Client: The target is the SWIRM domain of SWI3A, a subunit of the Arabidopsis thaliana SWI/SNF complex, and the binder is an antibody Fv. Where do they meet?

Target: YTIPAQSSWFLWDDIHEIERREFAEFFTESSITRTPKVYKEYRDFIINKFREDTCRRLTFTSVRKFLVGDVNLLQKVFLFLEKWGLINFSSSLKKNDH

Starting binder: VH: QVQLQESGPGLVKPSETLSLTCTVSGFSLSYAVVHWVRQAPGKGLEWLGVIDDDGLSYYNTPFTSRLTISVDTSKNQFSLKLSSVTAADTAVYYCARWFRPVDEHWGQGTLVTVSS VL: EIVLTQSPDFQSVTPKEKVTITCRASQSASWFRHWYQQKPDQSPKLLIKHNHQLDSGIPSRFSGSGSGTDFTLTINSLEAEDAATYYCQQTSGMYQTFGQGTKLEIK

Backbone model:
Amino acid sequence: YTIPAQSSWFLWDDIHEIERREFAEFFTESSITRTPKVYKEYRDFIINKFREDTCRRLTFTSVRKFLVGDVNLLQKVFLFLEKWGLINFSSSLKKNDH
Amino acid sequence: QVQLQESGPGLVKPSETLSLTCTVSGFSLSYAVVHWVRQAPGKGLEWLGVIDDDGLSYYNTPFTSRLTISVDTSKNQFSLKLSSVTAADTAVYYCARWFRPVDEHWGQGTLVTVSS
Amino acid sequence: EIVLTQSPDFQSVTPKEKVTITCRASQSASWFRHWYQQKPDQSPKLLIKHNHQLDSGIPSRFSGSGSGTDFTLTINSLEAEDAATYYCQQTSGMYQTFGQGTKLEIK
């Protein structure tokens, strides 16, 4: 699985400023359920779940049942990862052959 | 501080229903995914099932016809019921909280003996 | 369903030796693989999560590695307190599985 060139900023072992800006609510440390660690756990889970079978598009509903948290925030993280091609990047998915 | 405590009868007769309660504290039930695991004496760990935060339960295949896992949020309790028990169901039963990915908090376990 | 098979089932070891325990999964699930330690009359304790990440407070003599279907727990320079039963686990779906366990005894 190859990350798109526009996502070359992505760090597996850290959280990039692009992520911090998008998800400020995880970085205010005002809640034990909305911390940088919790964000990174959500992010890493979703990406690694997709990487189990990169030939199939991952859906939010298939991921949602594994993750505990605010559904709207979880969906925001999912859509962000999809926008940047960290999941569901078309070069690794099957085309409309069927 | 996250704590889980299993409770229930220590002795259950064959063919009856084993009923256990897991009382939780130190985290919100709206963020609770609770698993049940058992361990027969001298044997390994056996995953029984899980209840998610939407109240949906998933059971290990051998137990799908006998096992019920549920939650009562008014009592901060998760429940396990295993019907039609035999001596093979004698084990220490654990409840455990796993956040995704893994966030390990286990109860101390409770021994249930199935004997006539 | 992912079946996990550990090797060996039992090993008697001398302190300060290196110990390797292997776990074979029936399907690839590398990031969703974890290791637990269980001492007699205690609940299981998480050692390593996500293939290689030490849980908080776990000594650095423990390490995890592996790829594809095979993954290993290594204890470098074994200590007497490491006498326990070790289990591998997978969590790639809602259905979890454990390996059958590996018991380590210290001579």
């Amino acid at each position: 699985y190859t990350i798109p060139a526009q996502s070359s900023w992505f760090l597996w072992d850290d959280i990039h400023e692009i992520e911090r800006r998008e998800f400020a609510e995880f970085f205010t440390e005002s809640s034990i359920t909305r911390t940088p660690k919790v964000y990174k756990e959500y992010r890493d889970f979703i990406i690694n779940k997709f990487r189990e079978d990169t030939c199939r598009r991952l859906t939010f509903t298939s991921v949602r049942k594994f993750l505990v948290g605010d559904v709207n925030l979880l969906q925001k993280v999912f859509l962000f990862l999809e926008k940047w091609g960290l999941i569901n990047f078309s070069s690794s998915l099957k085309k409309n052959d069927h | 501080q996250v704590q889980l405590q299993e409770s229930g009868p220590g002795l259950v007769k064959p063919s009856e229903t084993l009923s256990l309660t897991c009382t939780v504290s130190g985290f919100s039930l709206s963020y609770a995914v609770v698993h049940w695991v058992r361990q027969a004496p001298g044997k390994g760990l056996e995953w029984l099932g899980v209840i998610d935060d939407d109240g949906l339960s998933y059971y290990n295949t051998p137990f799908t016809s006998r096992l019920t896992i549920s939650v009562d949020t008014s009592k901060n309790q998760f429940s396990l019921k295993l019907s039609s028990v035999t001596a093979a169901d004698t084990a220490v039963y654990y409840c455990a909280r796993w956040f995704r990915p893994v966030d390990e908090h286990w109860g101390q376990g409770t021994l249930v003996t199935v004997s006539s | 369903e992912i079946v996990l098979t550990q090797s060996p089932d039992f090993q008697s070891v001398t302190p300060k030796e290196k110990v390797t325990i292997t776990c074979r999964a029936s399907q690839s699930a590398s990031w969703f693989r974890h290791w637990y330690q269980q001492k007699p009359d205690q609940s299981p304790k998480l050692l390593i999560k996500h293939n290689h990440q030490l849980d908080s407070g776990i000594p650095s003599r423990f390490s995890g590695s592996g790829s594809g279907t095979d993954f290993t727990l290594t204890i470098n320079s074994l200590e007497a307190e490491d006498a326990a039963t070790y289990y591998c686990q997978q969590t790639s779906g809602m259905y979890q599985t454990f390996g059958q366990g590996t018991k380590l005894e210290i001579k």

Consultant: Along a helical face and a neighbouring loop. The structures and binding effects I describe are all inferred by computation, not observed. HC and LC mark the binder's heavy and light chains, each numbered sequentially, and residues without a chain label are the target's.

At the start, LC W31 and LC F32 lie against F45 and N48, LC M94 meets K65 and F66, and HC Y31 covers the loop at V68 and G69.

Client: Assess whether the HC V33R + HC R100L design is likely to gain or lose affinity.

Consultant: It is predicted to gain a great deal, and becomes the parent sequence. In CDR-H1, the valine only grazes V68, whereas arginine rests against it and hydrogen bonds to the backbone of K65 and F66. In CDR-H3, the old arginine lies against F45, F66 and L67, while leucine meets E41 and F45. LC H50 also gains a hydrogen bond to E41. Plausibly, a charge leaves a greasy patch while a donor arrives near backbone carbonyls, but neither edit can take the credit alone.

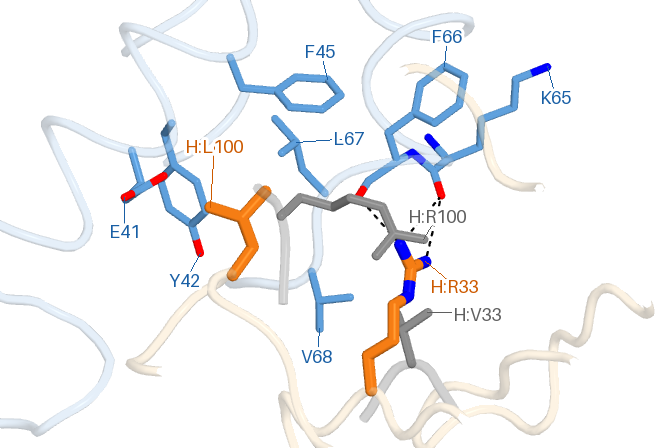
HC V33R + HC R100L near E41, F45, K65, F66 and V68, with old side chains gray, new ones orange and target residues blue. These views use one predicted model apiece and draw its polar contacts as dashes; the description keeps to bonds found in a majority of the models.

Client: Would LC W31L strengthen the binder's grip?

Consultant: No, the predicted grip is far weaker, so the parent sequence stays. This CDR-L1 tryptophan spreads across D44, F45 and N48, and with leucine the binder has no reliable placement. A small branched side chain probably cannot replace that broad, flat surface.

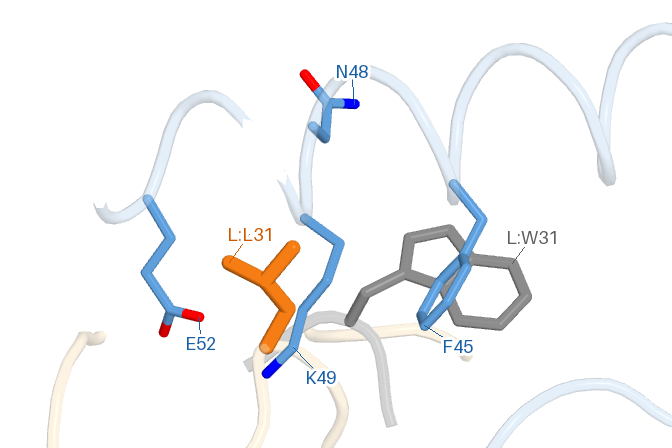
LC W31L near F45, N48, K49 and E52, with the old binder laid onto the new pose.

Client: Could you help me understand how HC Y31N + LC W31F affects recognition?

Consultant: Modelled recognition suffers, and both edits are dropped. HC Y31 covers V68, G69 and D70, whereas asparagine hydrogen bonds to R64. Phenylalanine keeps the tryptophan's partners, D44, F45 and N48. Meanwhile, HC R33 loses its bond to F66 and sits near the like charge of R64. This design alone cannot tell us which edit costs more.

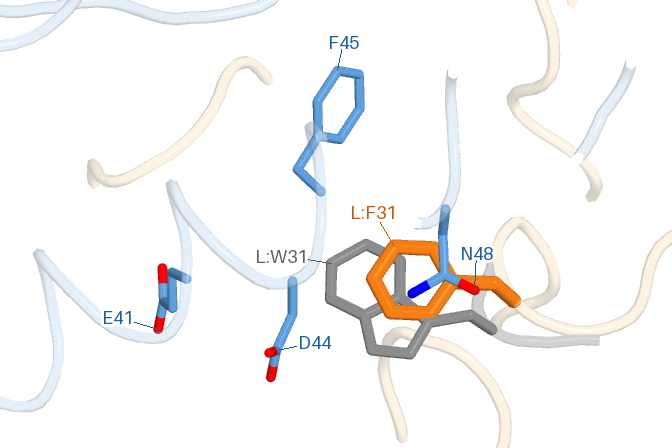
LC W31F beside E41, D44, F45 and N48.

Client: Suppose I introduce LC G93A. What happens to binding?

Consultant: Predicted binding increases slightly, and the edit joins the parent sequence. This CDR-L3 glycine skims K49 and F66, and alanine only skims F66, so contacts don't explain the gain. Alanine may steady the loop by restricting its backbone.

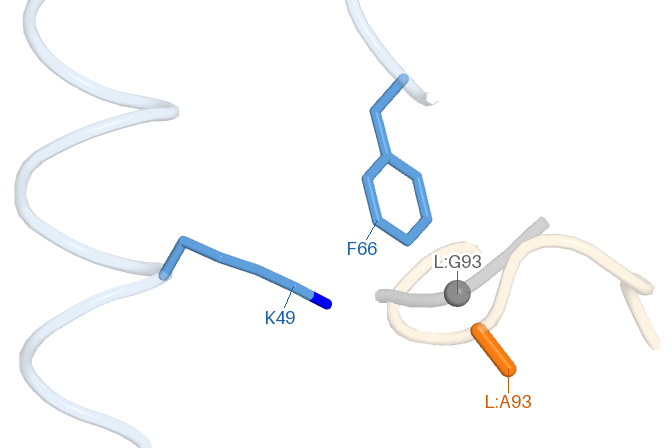
LC G93A beside K49 and F66.

Client: Is HC F99Y + HC P101I likely to gain or lose affinity?

Consultant: It is expected to lose a little, and is not kept. In CDR-H3, HC F99 has no lasting contact, and tyrosine merely brushes V68. HC P101 nestles against V38 and Y42, while isoleucine finds no stable partner. The salt bridge from HC D103 to K37 also goes. Losing the proline's fit may matter, though the edits are entangled here.

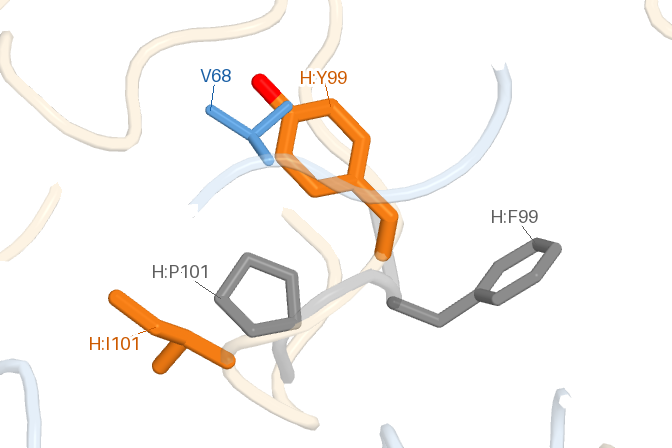
HC F99Y + HC P101I near V68, with the old binder superimposed on the new pose.

Client: Would LC A93F tighten the hold on the target?

Consultant: No, the computed hold loosens slightly, so alanine stays. Both side chains make only glancing contact with F66. Elsewhere, HC L100 loses F45 and HC P101 loses Y42, suggesting that the extra bulk nudges the binder without earning packing of its own.

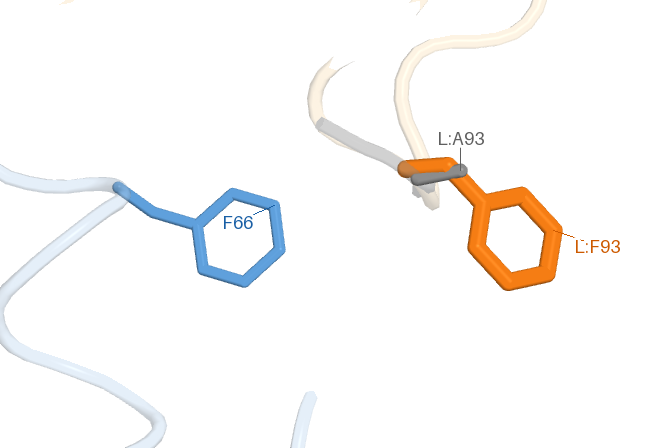
LC A93F beside F66.

Client: I wonder what LC W31M does to recognition.

Consultant: Predicted recognition suffers badly, and the tryptophan stays. Its packing against D44, F45 and N48 gives way to a complex with no dependable arrangement. Methionine, like leucine, is hydrophobic, so greasiness alone seems insufficient here.

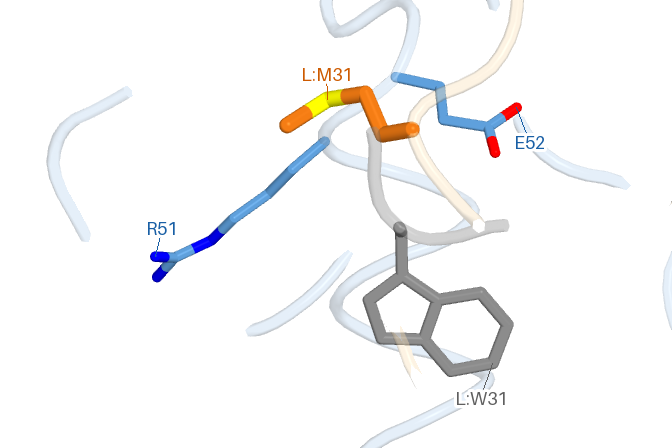
LC W31M near R51 and E52, with the old binder overlaid on the new pose.

Client: What happens to binding with HC F99H + LC W31A?

Consultant: Modelled binding decreases sharply, and neither edit is kept. HC F99 has no persistent contact to lose, but alanine removes the ring that covers D44, F45 and N48, and the binder's position becomes uncertain. The earlier designs point toward the missing tryptophan, though the histidine's share is unknown.

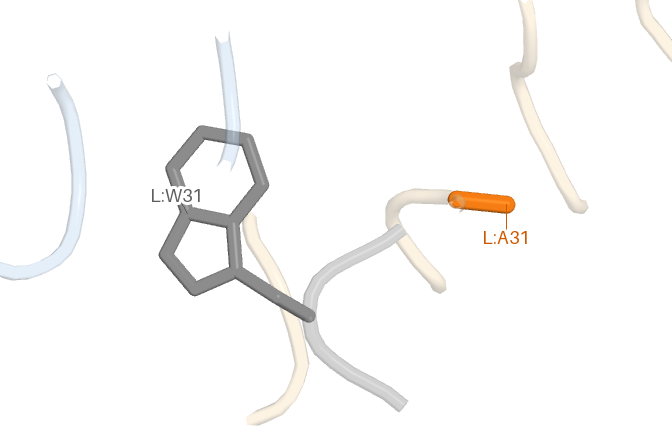
LC W31A with the old binder laid onto the new pose and no target residue close enough to draw.

Client: Assess the likely effect on affinity of LC W31F alone.

Consultant: A loss is predicted, so the parent sequence stands. Phenylalanine still meets D44 and N48 but here loses F45, as does HC L100. The setback is milder than with leucine or methionine. I infer that an aromatic face does part of the job, and tryptophan's larger double ring does it better.

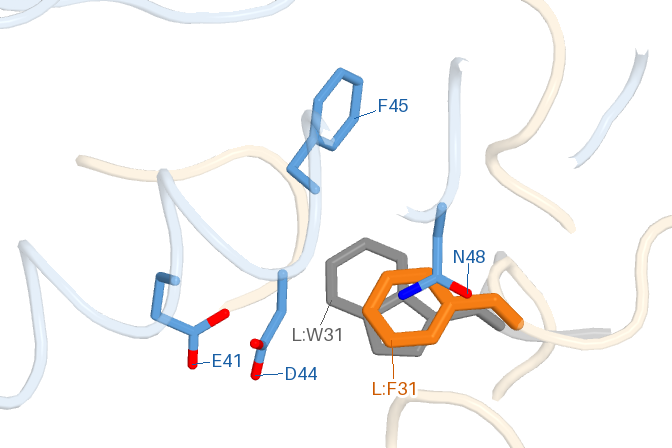
LC W31F with E41, D44, F45 and N48.

Client: Would LC A29H + LC F32D strengthen the grip?

Consultant: No, the modelled grip weakens greatly, and both edits are set aside. In CDR-L1, LC A29 hardly reaches E52, while LC F32 presses against F45, N48, K49 and E52. The edited binder has no trustworthy placement. Putting a charged carboxylate where a ring meets F45 is probably costly, but the histidine could contribute too.

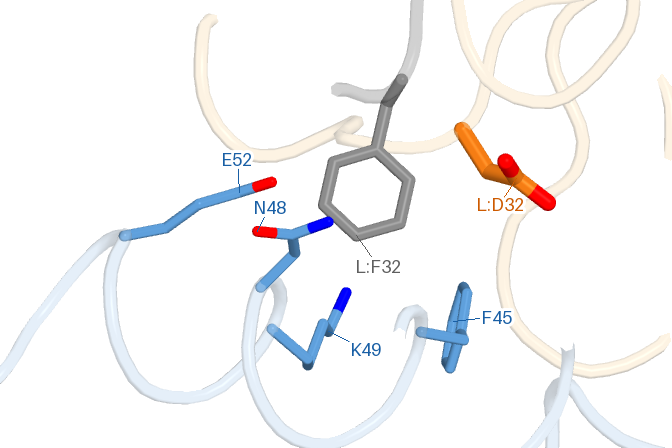
LC F32D beside F45, N48, K49 and E52.

Client: Help me understand the effect of LC M94Y on recognition.

Consultant: Recognition is predicted to suffer severely, so methionine remains. From CDR-L3 it fits against K65 and F66, whereas the tyrosine design settles into no convincing orientation. A flexible chain may adapt to this spot in a way that a rigid ring with a polar tip cannot.

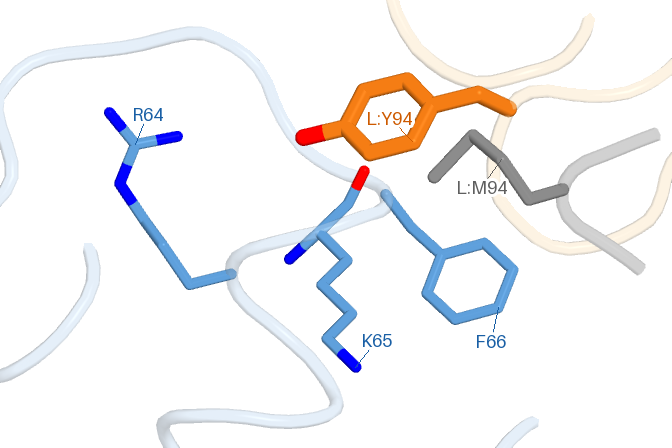
LC M94Y near R64, K65 and F66.

Client: Say I introduce LC S28R. How does binding respond?

Consultant: Computed binding decreases slightly, and serine is retained. It sits at the fringe of E52, and arginine forms neither a salt bridge there nor any other steady contact. HC D103 also loses its bridge to K37. A nearby opposite charge does not guarantee a pairing.

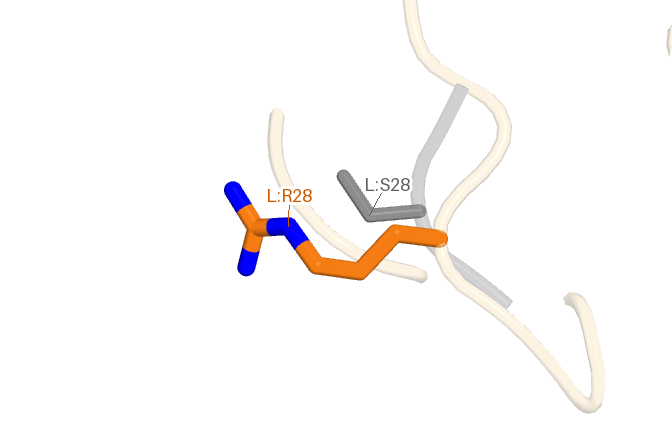
LC S28R, with no target residue near enough to draw.

Client: Should I expect HC L100W to gain or lose affinity?

Consultant: Expect it to lose affinity, so leucine stays. Leucine touches E41, F45 and L67, while tryptophan meets V38, E41, Y42 and V68. HC P101 loses V38 and Y42 at the same time. The larger ring appears to abandon F45 and take over its neighbour's partners, so its wider reach brings no net benefit.

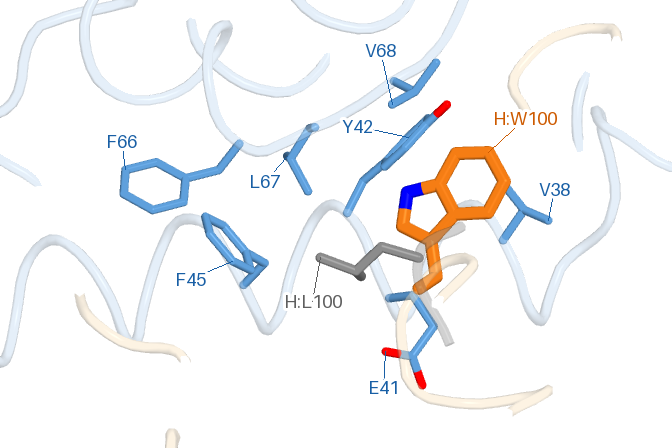
HC L100W among V38, E41, Y42, F45, L67 and V68.

Client: Would HC P101I on its own strengthen binding?

Consultant: No, predicted binding weakens, and proline is kept. Its fit against V38 and Y42 gives way to a faint touch on E41. HC F99 picks up those partners, but the bridge from HC D103 to K37 disappears again. Both designs with this isoleucine fall behind, which suggests that proline's rigid ring helps shape CDR-H3.

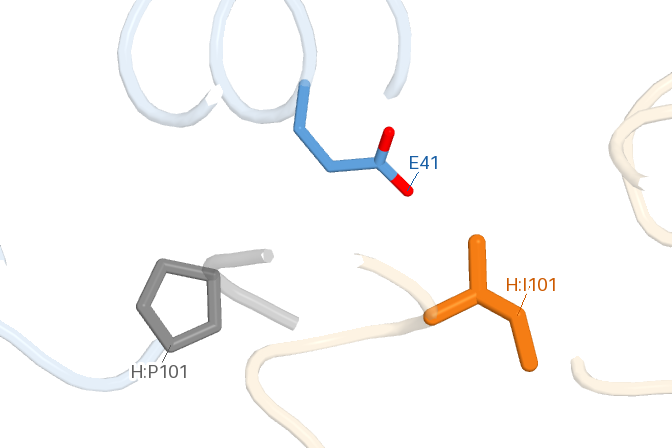
HC P101I near E41, with the old binder superimposed on the new pose.

Client: How does LC H50N affect recognition of the target?

Consultant: Modelled recognition suffers greatly, so histidine stays. From CDR-L2 it hydrogen bonds to E41, and with asparagine the binder cannot be placed with confidence. Asparagine can also donate hydrogen bonds, so the histidine's reach or ring shape may be what counts.

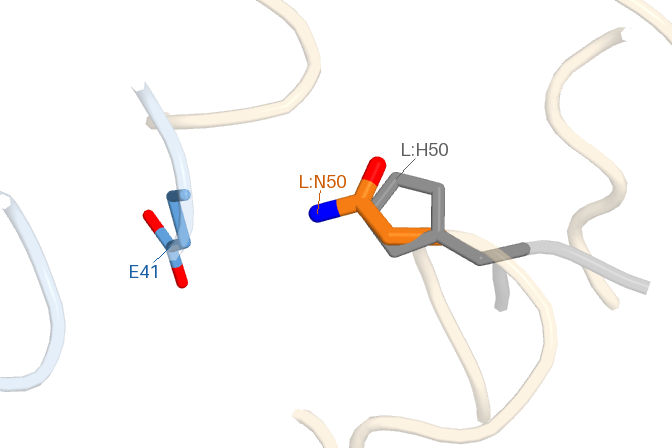
LC H50N beside E41.

Client: If I introduce HC R33W, what happens to binding?

Consultant: Predicted binding decreases steeply, and arginine remains. Tryptophan lies against K65, F66 and V68 but lacks arginine's hydrogen bonds to the backbone. HC Y31 also comes away from V68, G69 and D70. This stretch seems to prefer a slender donor that leaves room for the tyrosine.

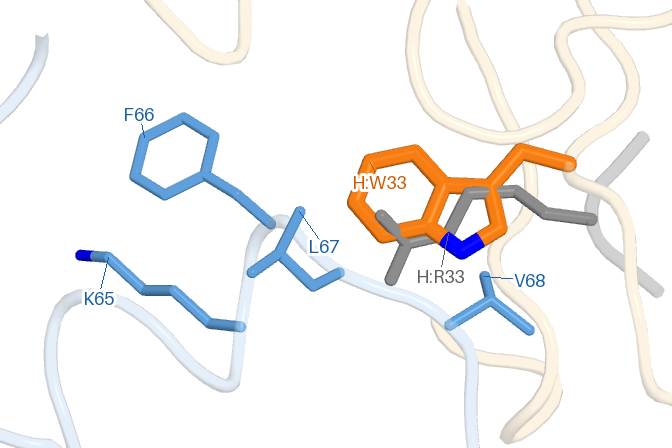
HC R33W beside K65, F66, L67 and V68.

Client: Assess whether LC S92W is likely to gain or lose affinity.

Consultant: A slight gain is predicted, and the edit enters the parent sequence. This CDR-L3 position keeps its backbone hydrogen bond to K49, while trading serine's bond to E52 for packing against K49 and E52. The ring probably gains a little by covering the carbon stretches of those charged side chains.

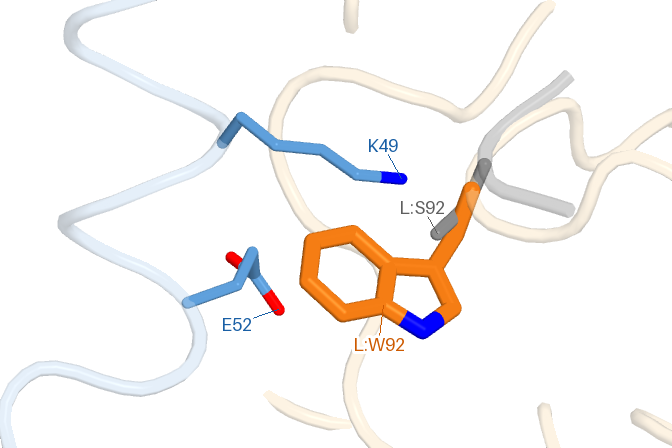
LC S92W beside K49 and E52.

Client: Which design comes out best overall?

Consultant: The one carrying HC V33R + HC R100L + LC S92W + LC G93A. It is predicted to bind far better than the start, though its modelled interface is only moderately certain.

Final binder: VH: QVQLQESGPGLVKPSETLSLTCTVSGFSLSYARVHWVRQAPGKGLEWLGVIDDDGLSYYNTPFTSRLTISVDTSKNQFSLKLSSVTAADTAVYYCARWFLPVDEHWGQGTLVTVSS VL: EIVLTQSPDFQSVTPKEKVTITCRASQSASWFRHWYQQKPDQSPKLLIKHNHQLDSGIPSRFSGSGSGTDFTLTINSLEAEDAATYYCQQTWAMYQTFGQGTKLEIK

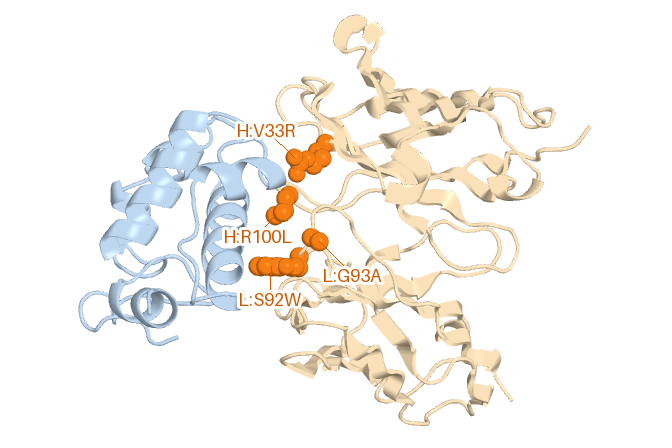
The whole final complex, with the target pale blue, the binder pale orange and side chains that differ from the start as orange spheres.

Client: So what does this target want from a binder?

Consultant: The predictions favor aromatic cover around F45 and N48: tryptophan at LC 31 and, less directly tested, phenylalanine at LC 32. They favor arginine at HC 33 bonding to the backbone of K65 and F66, flexible methionine at LC 94 against those same residues, and histidine at LC 50 bonding to E41. In CDR-H3, leucine at HC 100 suits F45 and L67, and proline at HC 101 suits V38 and Y42. The best design also keeps HC Y31 over the V68 loop and HC D103 paired with K37, while tryptophan at LC 92 and alanine at LC 93 add small gains.

They disfavor shrinking LC W31, replacing the donors at HC 33 and LC 50 with tryptophan and asparagine respectively, or swapping HC P101 for isoleucine. Large rings fare worse at HC 100 and LC 94, and slightly worse at LC 93, so bulk seems to help only where it finds a surface without displacing a neighbour.